Editing a nanobody against an actinomycete NAD(P)H-dependent oxidoreductase

The nanobody covered a patch of this oxidoreductase where strands and loops meet a helix near the C-terminus, with a hydrophobic pocket bordered by charged side chains. All structures and binding changes here were computed, not measured. Both chains are numbered sequentially, and edits always refer to the binder.

Target: MAHISTAHLTEHTEEQAAAAALRGELIDEFVNASAYLYTVPMYNLTMPSVFKAWLDQIVVVGRTVRPAPAAGRPAVLISARGGSYGPEAPYHGFDYVVPTLEAILGRAELLSLDVATVVPELTLAPHTASMAPLLPKHAASMAEAHDRARYLATALTKVAA

Starting nanobody: EVQLQASGGGLVQAGGSLRLSCAASGRTFGIYMMAWFRQAPGKEREFVTAIRLDNGRTSYTDSVKGRFTISRDNAKNTVYLEMNSLKPEDTAVYYCATVKNSLSTGPTEPSYYNYWGQGTQVTVSS

In silico complex, binder last:
Amino acid sequence: MAHISTAHLTEHTEEQAAAAALRGELIDEFVNASAYLYTVPMYNLTMPSVFKAWLDQIVVVGRTVRPAPAAGRPAVLISARGGSYGPEAPYHGFDYVVPTLEAILGRAELLSLDVATVVPELTLAPHTASMAPLLPKHAASMAEAHDRARYLATALTKVAA
Amino acid sequence: EVQLQASGGGLVQAGGSLRLSCAASGRTFGIYMMAWFRQAPGKEREFVTAIRLDNGRTSYTDSVKGRFTISRDNAKNTVYLEMNSLKPEDTAVYYCATVKNSLSTGPTEPSYYNYWGQGTQVTVSS
């Protein structure tokens, strides 16, 4: 039989209480917002580990999902990437940021936000000589991203007001 | 999710005009493009026109250029199709469609669009 000493148990209980308080603050921040803006660049085909750690804190049955008190609130997801993952790109199908986050943020059985996504691509092209033939595609991607972000920012300001 | 309500169809004589409306409701934040497709009896659904919601750019199939005009009222989440100089060949059920966060195909393909209205009948008599 394993015994936990009173001092050891007290130390773990204090750390557990601090962790629960922080988690509660993150959940309250999420629940109390009217609208959301997330900038989540692609690192190694997926989201940064820090963003995933935050998601794991705030996705809680009974608090933020089932029920989802934030359901229907607008959210903008901006996910930049050095390469290209669209239908004509050789790595089409290997974006594990946008489909994953659209599911977690947007599905009715999860956070249930109304998610809009902006995906600037080929951000390495201006700084990479071998990507010079891709500069027109990069410029088009940035132009579309800028137009979409401007449109969504206007829409988001009206909802949040 | 997104609900689309199309209206404005009817019977007109050749050379006449109609104005179709398509109103989007529900989870409309981030809808990206709205389009009209049409389907005549025994034929496949075909692209007619689309408008980009973020920059207002439009595209038209060749057979309707100069006769049809698509426009948008962003405040009402509604698009309109002004149809002039109508021909019997324009007879079809007209469907509006929209897409939210999808880029898997091109905007003239039906598979590009996630949400579809029920359609409105346009009949052009000789």

The first variant was F29Y/K100F/N101S. In CDR1, F29 filled the pocket lined by target P74, V76, A116, L152, A155 and L156. In CDR3, K100 formed a salt bridge with target D114, and N101 hydrogen-bonded to target R148 and the V115 and T117 backbone. Predicted binding worsened. Y29 touched less of the pocket, S101 held nothing steadily and F100 only grazed target R148. The lost salt bridge was a plausible cause, though not isolated.

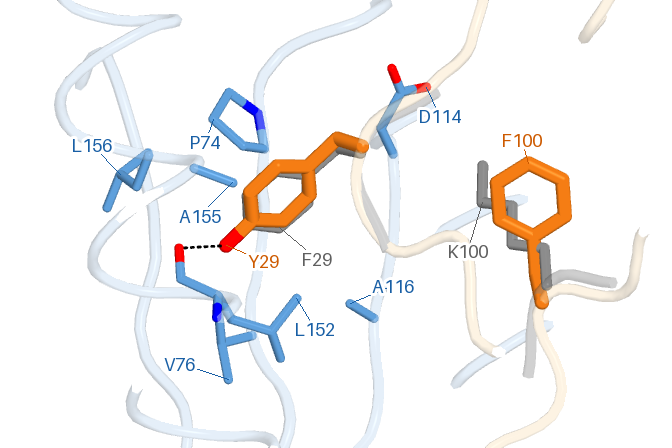
F29Y and K100F near target P74, D114 and L152, with old side chains gray, new ones orange and target residues blue. Here and below, any dashes link polar atoms that lie close in one sampled model; the text counts only contacts that most of the models share.

D54F/K100E changed a CDR2 aspartate resting on target Y151 and the lysine paired with target D114. Predicted affinity fell sharply, and no reliable pose emerged. A glutamate facing D114 would probably be repelled, but the bulky F54 may also have contributed.

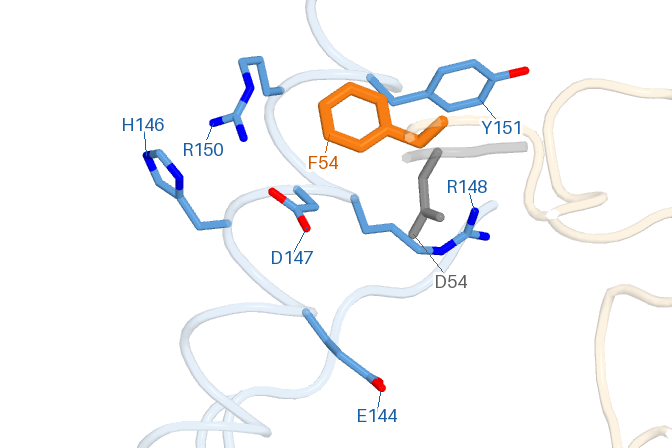
D54F laid onto the earlier pose, near target D147, R148 and Y151.

Consider G30R/I31R in CDR1, where the G30 backbone hydrogen-bonded to target R148 and I31 brushed target R148 and Y151. Modelled binding was far worse, with no credible placement. Long cationic side chains beside R148 could bring both crowding and repulsion.

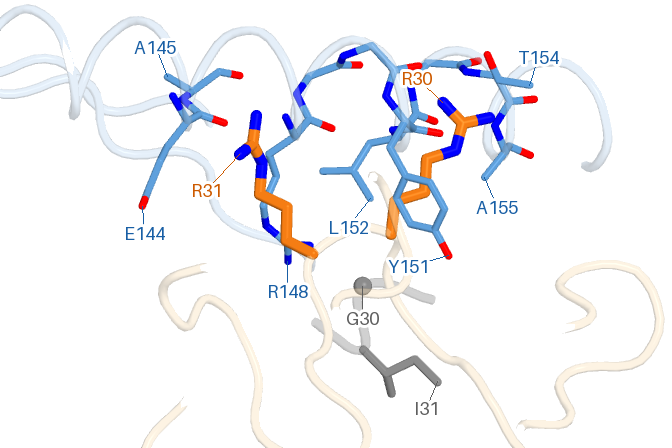
G30R and I31R laid onto the earlier pose, near target R148, Y151 and L152.

Next came R27S/N101M. CDR1's R27 had hydrogen-bonded to target S112 and the L113 backbone, and N101 to the target's strand edge. Predicted binding held. The pose shifted, S27 kept only packing on target D114, and M101 lay against target T117 and V119. A new bond from binder K100 to the target V115 backbone may have offset the losses.

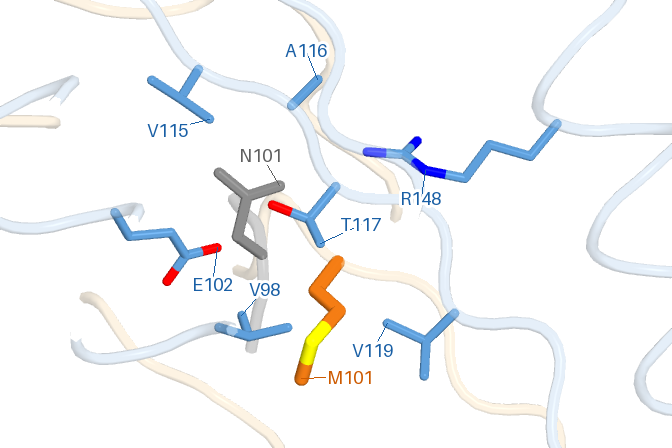
N101M beside target T117 and V119.

G30N/D54L replaced the glycine bonded to target R148 and the aspartate on target Y151. The result was a large predicted affinity loss, without a trustworthy pose. Position 30 may have little room for a side chain, although D54 had now also been replaced in two poor variants.

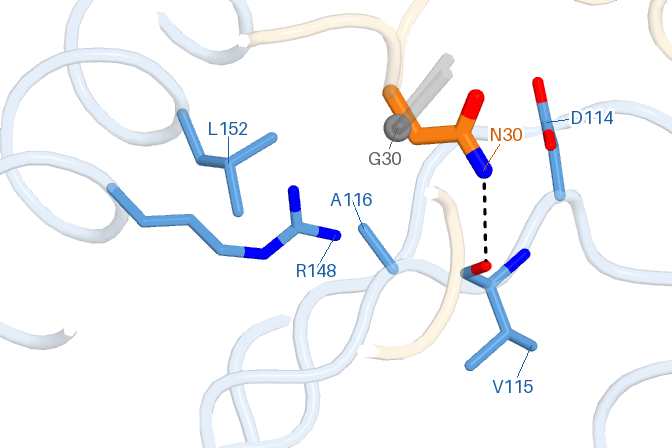
G30N near target A116, R148 and L152.

Take F29T/G30D, which altered the pocket-filling phenylalanine and the glycine next to target R148. Computed binding was much weaker, and the complex could not be placed confidently. Threonine is probably too small and polar for the pocket. Basic, neutral and acidic replacements of G30 had all fared badly, suggesting a need for glycine, though each came with another edit.

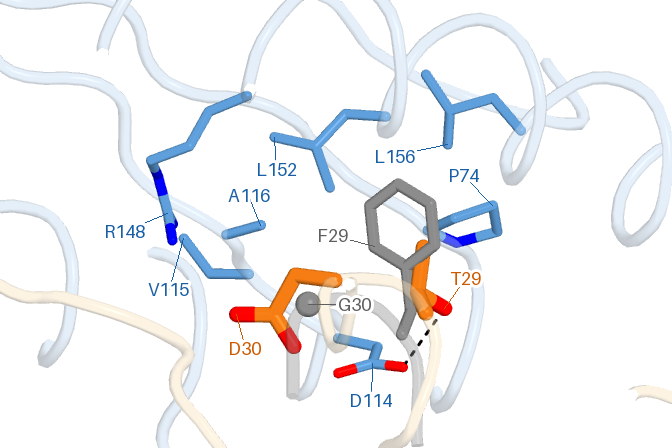
F29T and G30D near target P74, R148 and L152.

In Y32I/N101D, the outgoing CDR1 tyrosine had leaned on target R148, and the asparagine on target E102. Predicted binding was about unchanged. I32 scarcely reached R148, while D101 hydrogen-bonded to target T117 but sat near the like charge of E102. Neither original side chain seemed essential.

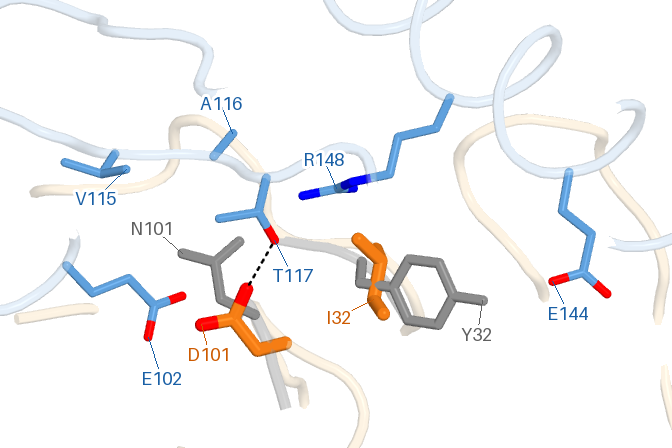
Y32I and N101D near target E102, T117 and R148.

R27K/L53Q exchanged the arginine at target S112 and a CDR2 leucine that skimmed target Y151. Predicted affinity stayed level. K27 kept the bonds to S112 and added one to the target G106 backbone, while Q53 remained marginal. Lysine apparently did much the same job as arginine.

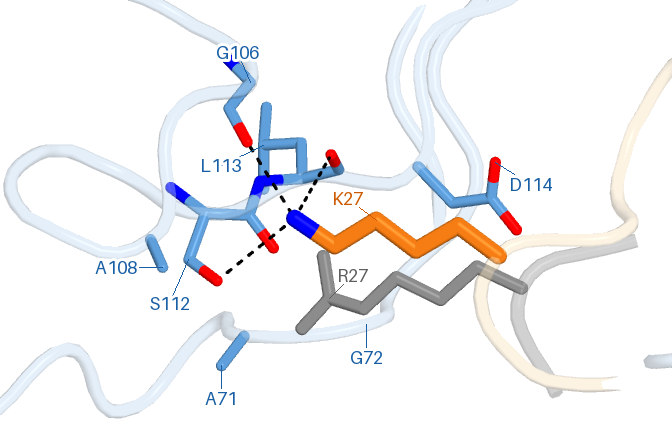
R27K beside target G106, S112, L113 and D114.

Consider R27Y/Y32F, at the residues touching target S112 and R148 respectively. This left modelled binding about where it was. Y27 hydrogen-bonded to target S112 and the G72 backbone, and F32 still packed on R148. Neither the charge at 27 nor the hydroxyl at 32 appeared necessary.

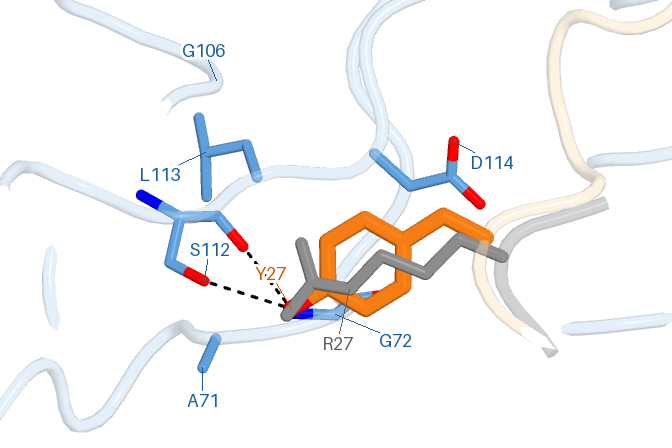
R27Y beside target G72, S112, L113 and D114.

F29Y/M33H paired the pocket residue with a CDR1 methionine that had no stable target contact. Predicted binding held. Y29 kept the hydrophobic contacts and added a hydrogen bond to the target L152 backbone, while H33 stayed out of contact. The pocket seemed to accept a hydroxyl without rewarding it.

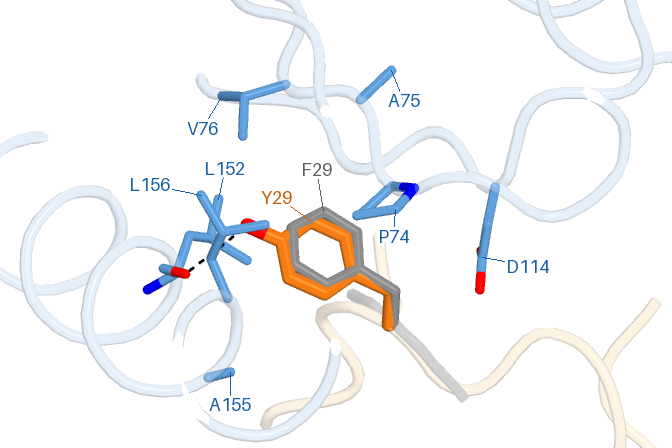
F29Y among target P74, V76, L152 and L156.

F29Y/M33H/N101S repeated those edits and also removed the asparagine bonded to the target strand. Predicted affinity again matched the working design. S101 hydrogen-bonded to target E102 instead. Since F29Y and N101S were tolerated here, K100F became the likeliest cause of the first variant's decline.

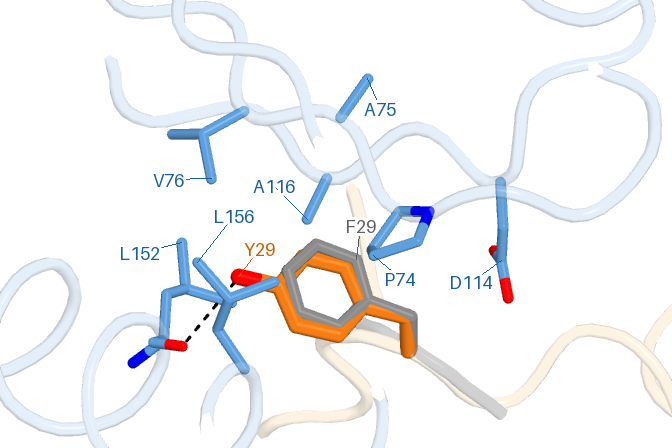
F29Y among target P74, A116, L152 and L156.

Then there was F29W/I31Y, enlarging the pocket residue and the isoleucine that brushed target Y151. Computed binding changed little. W29 occupied the pocket, reached target A75 and V159, and bonded to the L152 backbone, while Y31 stayed peripheral. There was apparently room for a larger ring.

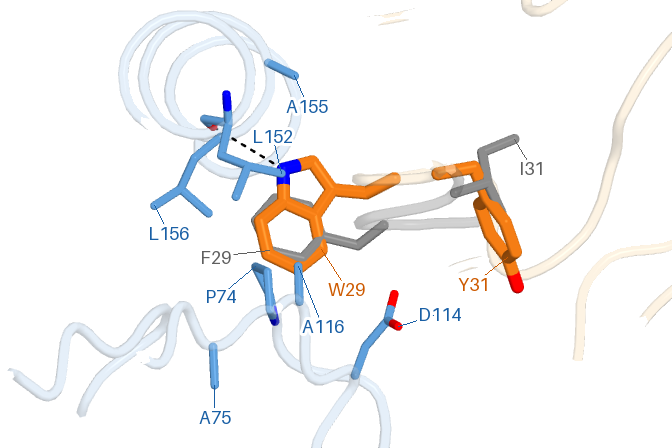
F29W and I31Y, with target P74, A75, L152 and L156.

T28K/F29V/R52Y changed a CDR1 threonine grazing target D114, the pocket residue, and a CDR2 arginine salt-bridged to target E144. Predicted binding worsened. K28 bonded to D114 through its backbone, V29 no longer reached the helix side of the pocket, and Y52 found no steady partner. The underfilled pocket, the broken salt bridge or both could have been responsible.

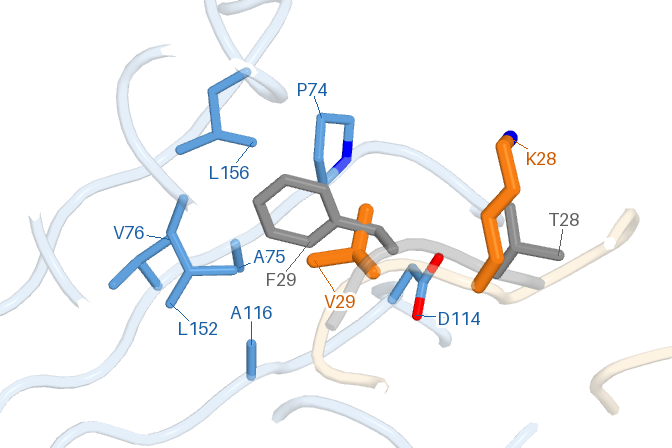
T28K and F29V near target P74, D114 and L152.

S102Y/L103G edited two CDR3 residues with no lasting target contact. It gave a predicted affinity gain and became the working design. Y102 only brushed target V119, and G103 target P87. Elsewhere, binder D54 and N55 engaged target D147. The faint direct contacts did not explain the gain, which may have come from the loop settling differently.

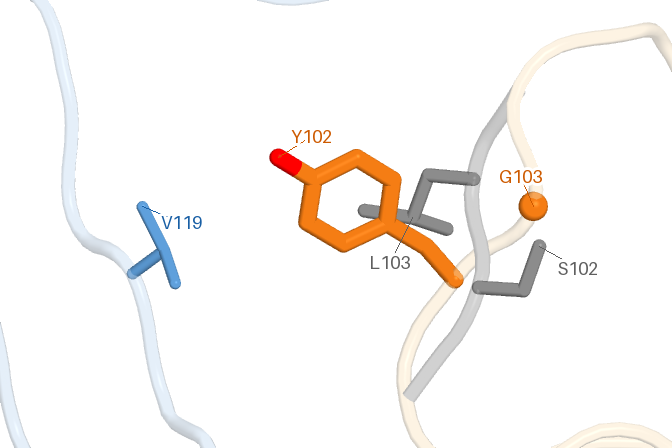
S102Y and L103G near target V119.

Consider F29R/N101K on that new background, where F29 still filled the pocket and N101 hydrogen-bonded to target E102, T117 and R148. Modelled binding dropped steeply, leaving no dependable pose. Burying a charge in the hydrophobic pocket was the likelier problem, as position 101 had accepted varied replacements, though K101 could have been repelled by R148.

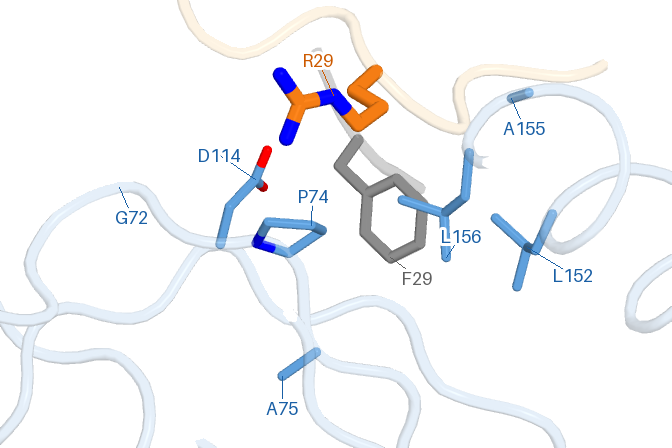
F29R near target P74, L152, A155 and L156.

In L53P/G103Y, the leucine had packed on target Y151 and the glycine had just reached target P87. Predicted binding improved, and both edits were carried forward. The pose shifted, with P53 still on Y151. Y103 packed against target Y85, G86, P87, V119 and E121 and hydrogen-bonded to D95. A large ring with a polar tip plausibly suited this mixed surface, although it was not tested alone.

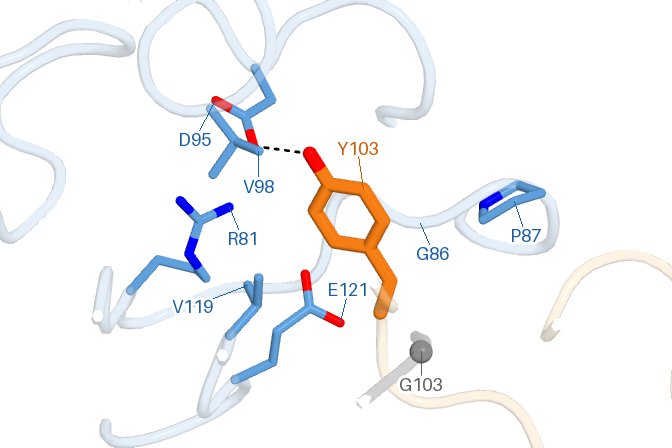
G103Y, with the old binder laid onto the new pose, near target G86, P87, D95, V119 and E121.

P53L/S104I/G106R restored the leucine against target Y151 and changed two CDR3 residues: S104, which hydrogen-bonded to target E121, and binder G106, which had no steady contact. Predicted affinity rose, making this the working design. I104 only grazed target R148, and R106 found no stable partner. The pose moved again, and binder Y32 gained packing on target L152 and a bond to the T117 backbone. The benefit was probably indirect and could not be assigned to one edit.

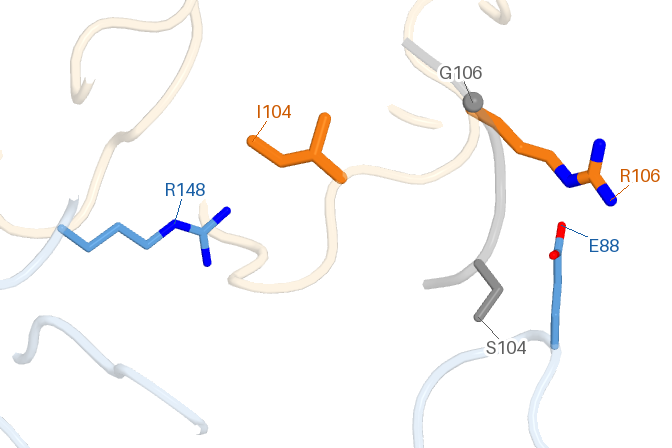
S104I and G106R, with the old binder laid onto the new pose, near target E88 and R148.

That variant was the best overall, with a confidently modelled interface and far better predicted binding than the start. Its net edits were S102Y/L103Y/S104I/G106R, all in CDR3.

Final nanobody: EVQLQASGGGLVQAGGSLRLSCAASGRTFGIYMMAWFRQAPGKEREFVTAIRLDNGRTSYTDSVKGRFTISRDNAKNTVYLEMNSLKPEDTAVYYCATVKNYYITRPTEPSYYNYWGQGTQVTVSS

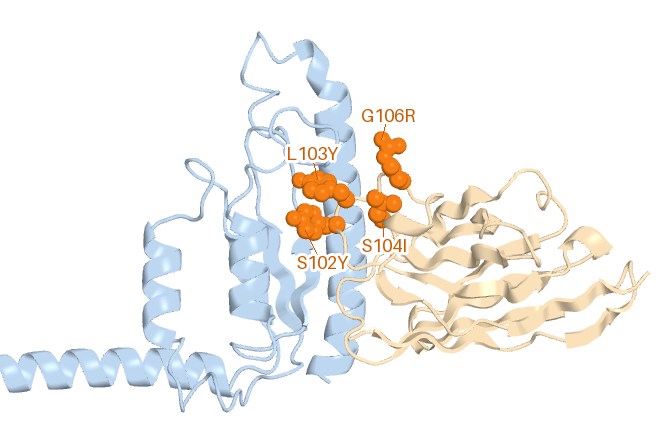
The final complex, with the target pale blue, the binder pale orange and side chains differing from the start as orange spheres.

For this target, the predictions favor an aromatic residue at binder position 29, filling the pocket between target P74 and L152, with glycine beside it and lysine at 100 to pair with target D114. They support keeping binder R52 opposite target E144 and D54 by target R148 and Y151, though these were never changed alone. The best design added tyrosines at binder 102 and 103, covering target V98, T117, V119 and the loop around P87. Binder positions 27, 32 and 101 were more forgiving. The changes to avoid, judging from combined edits, are a small or charged residue at 29, a side chain at 30, a hydrophobic replacement at 54, and loss of the positive charge at 100.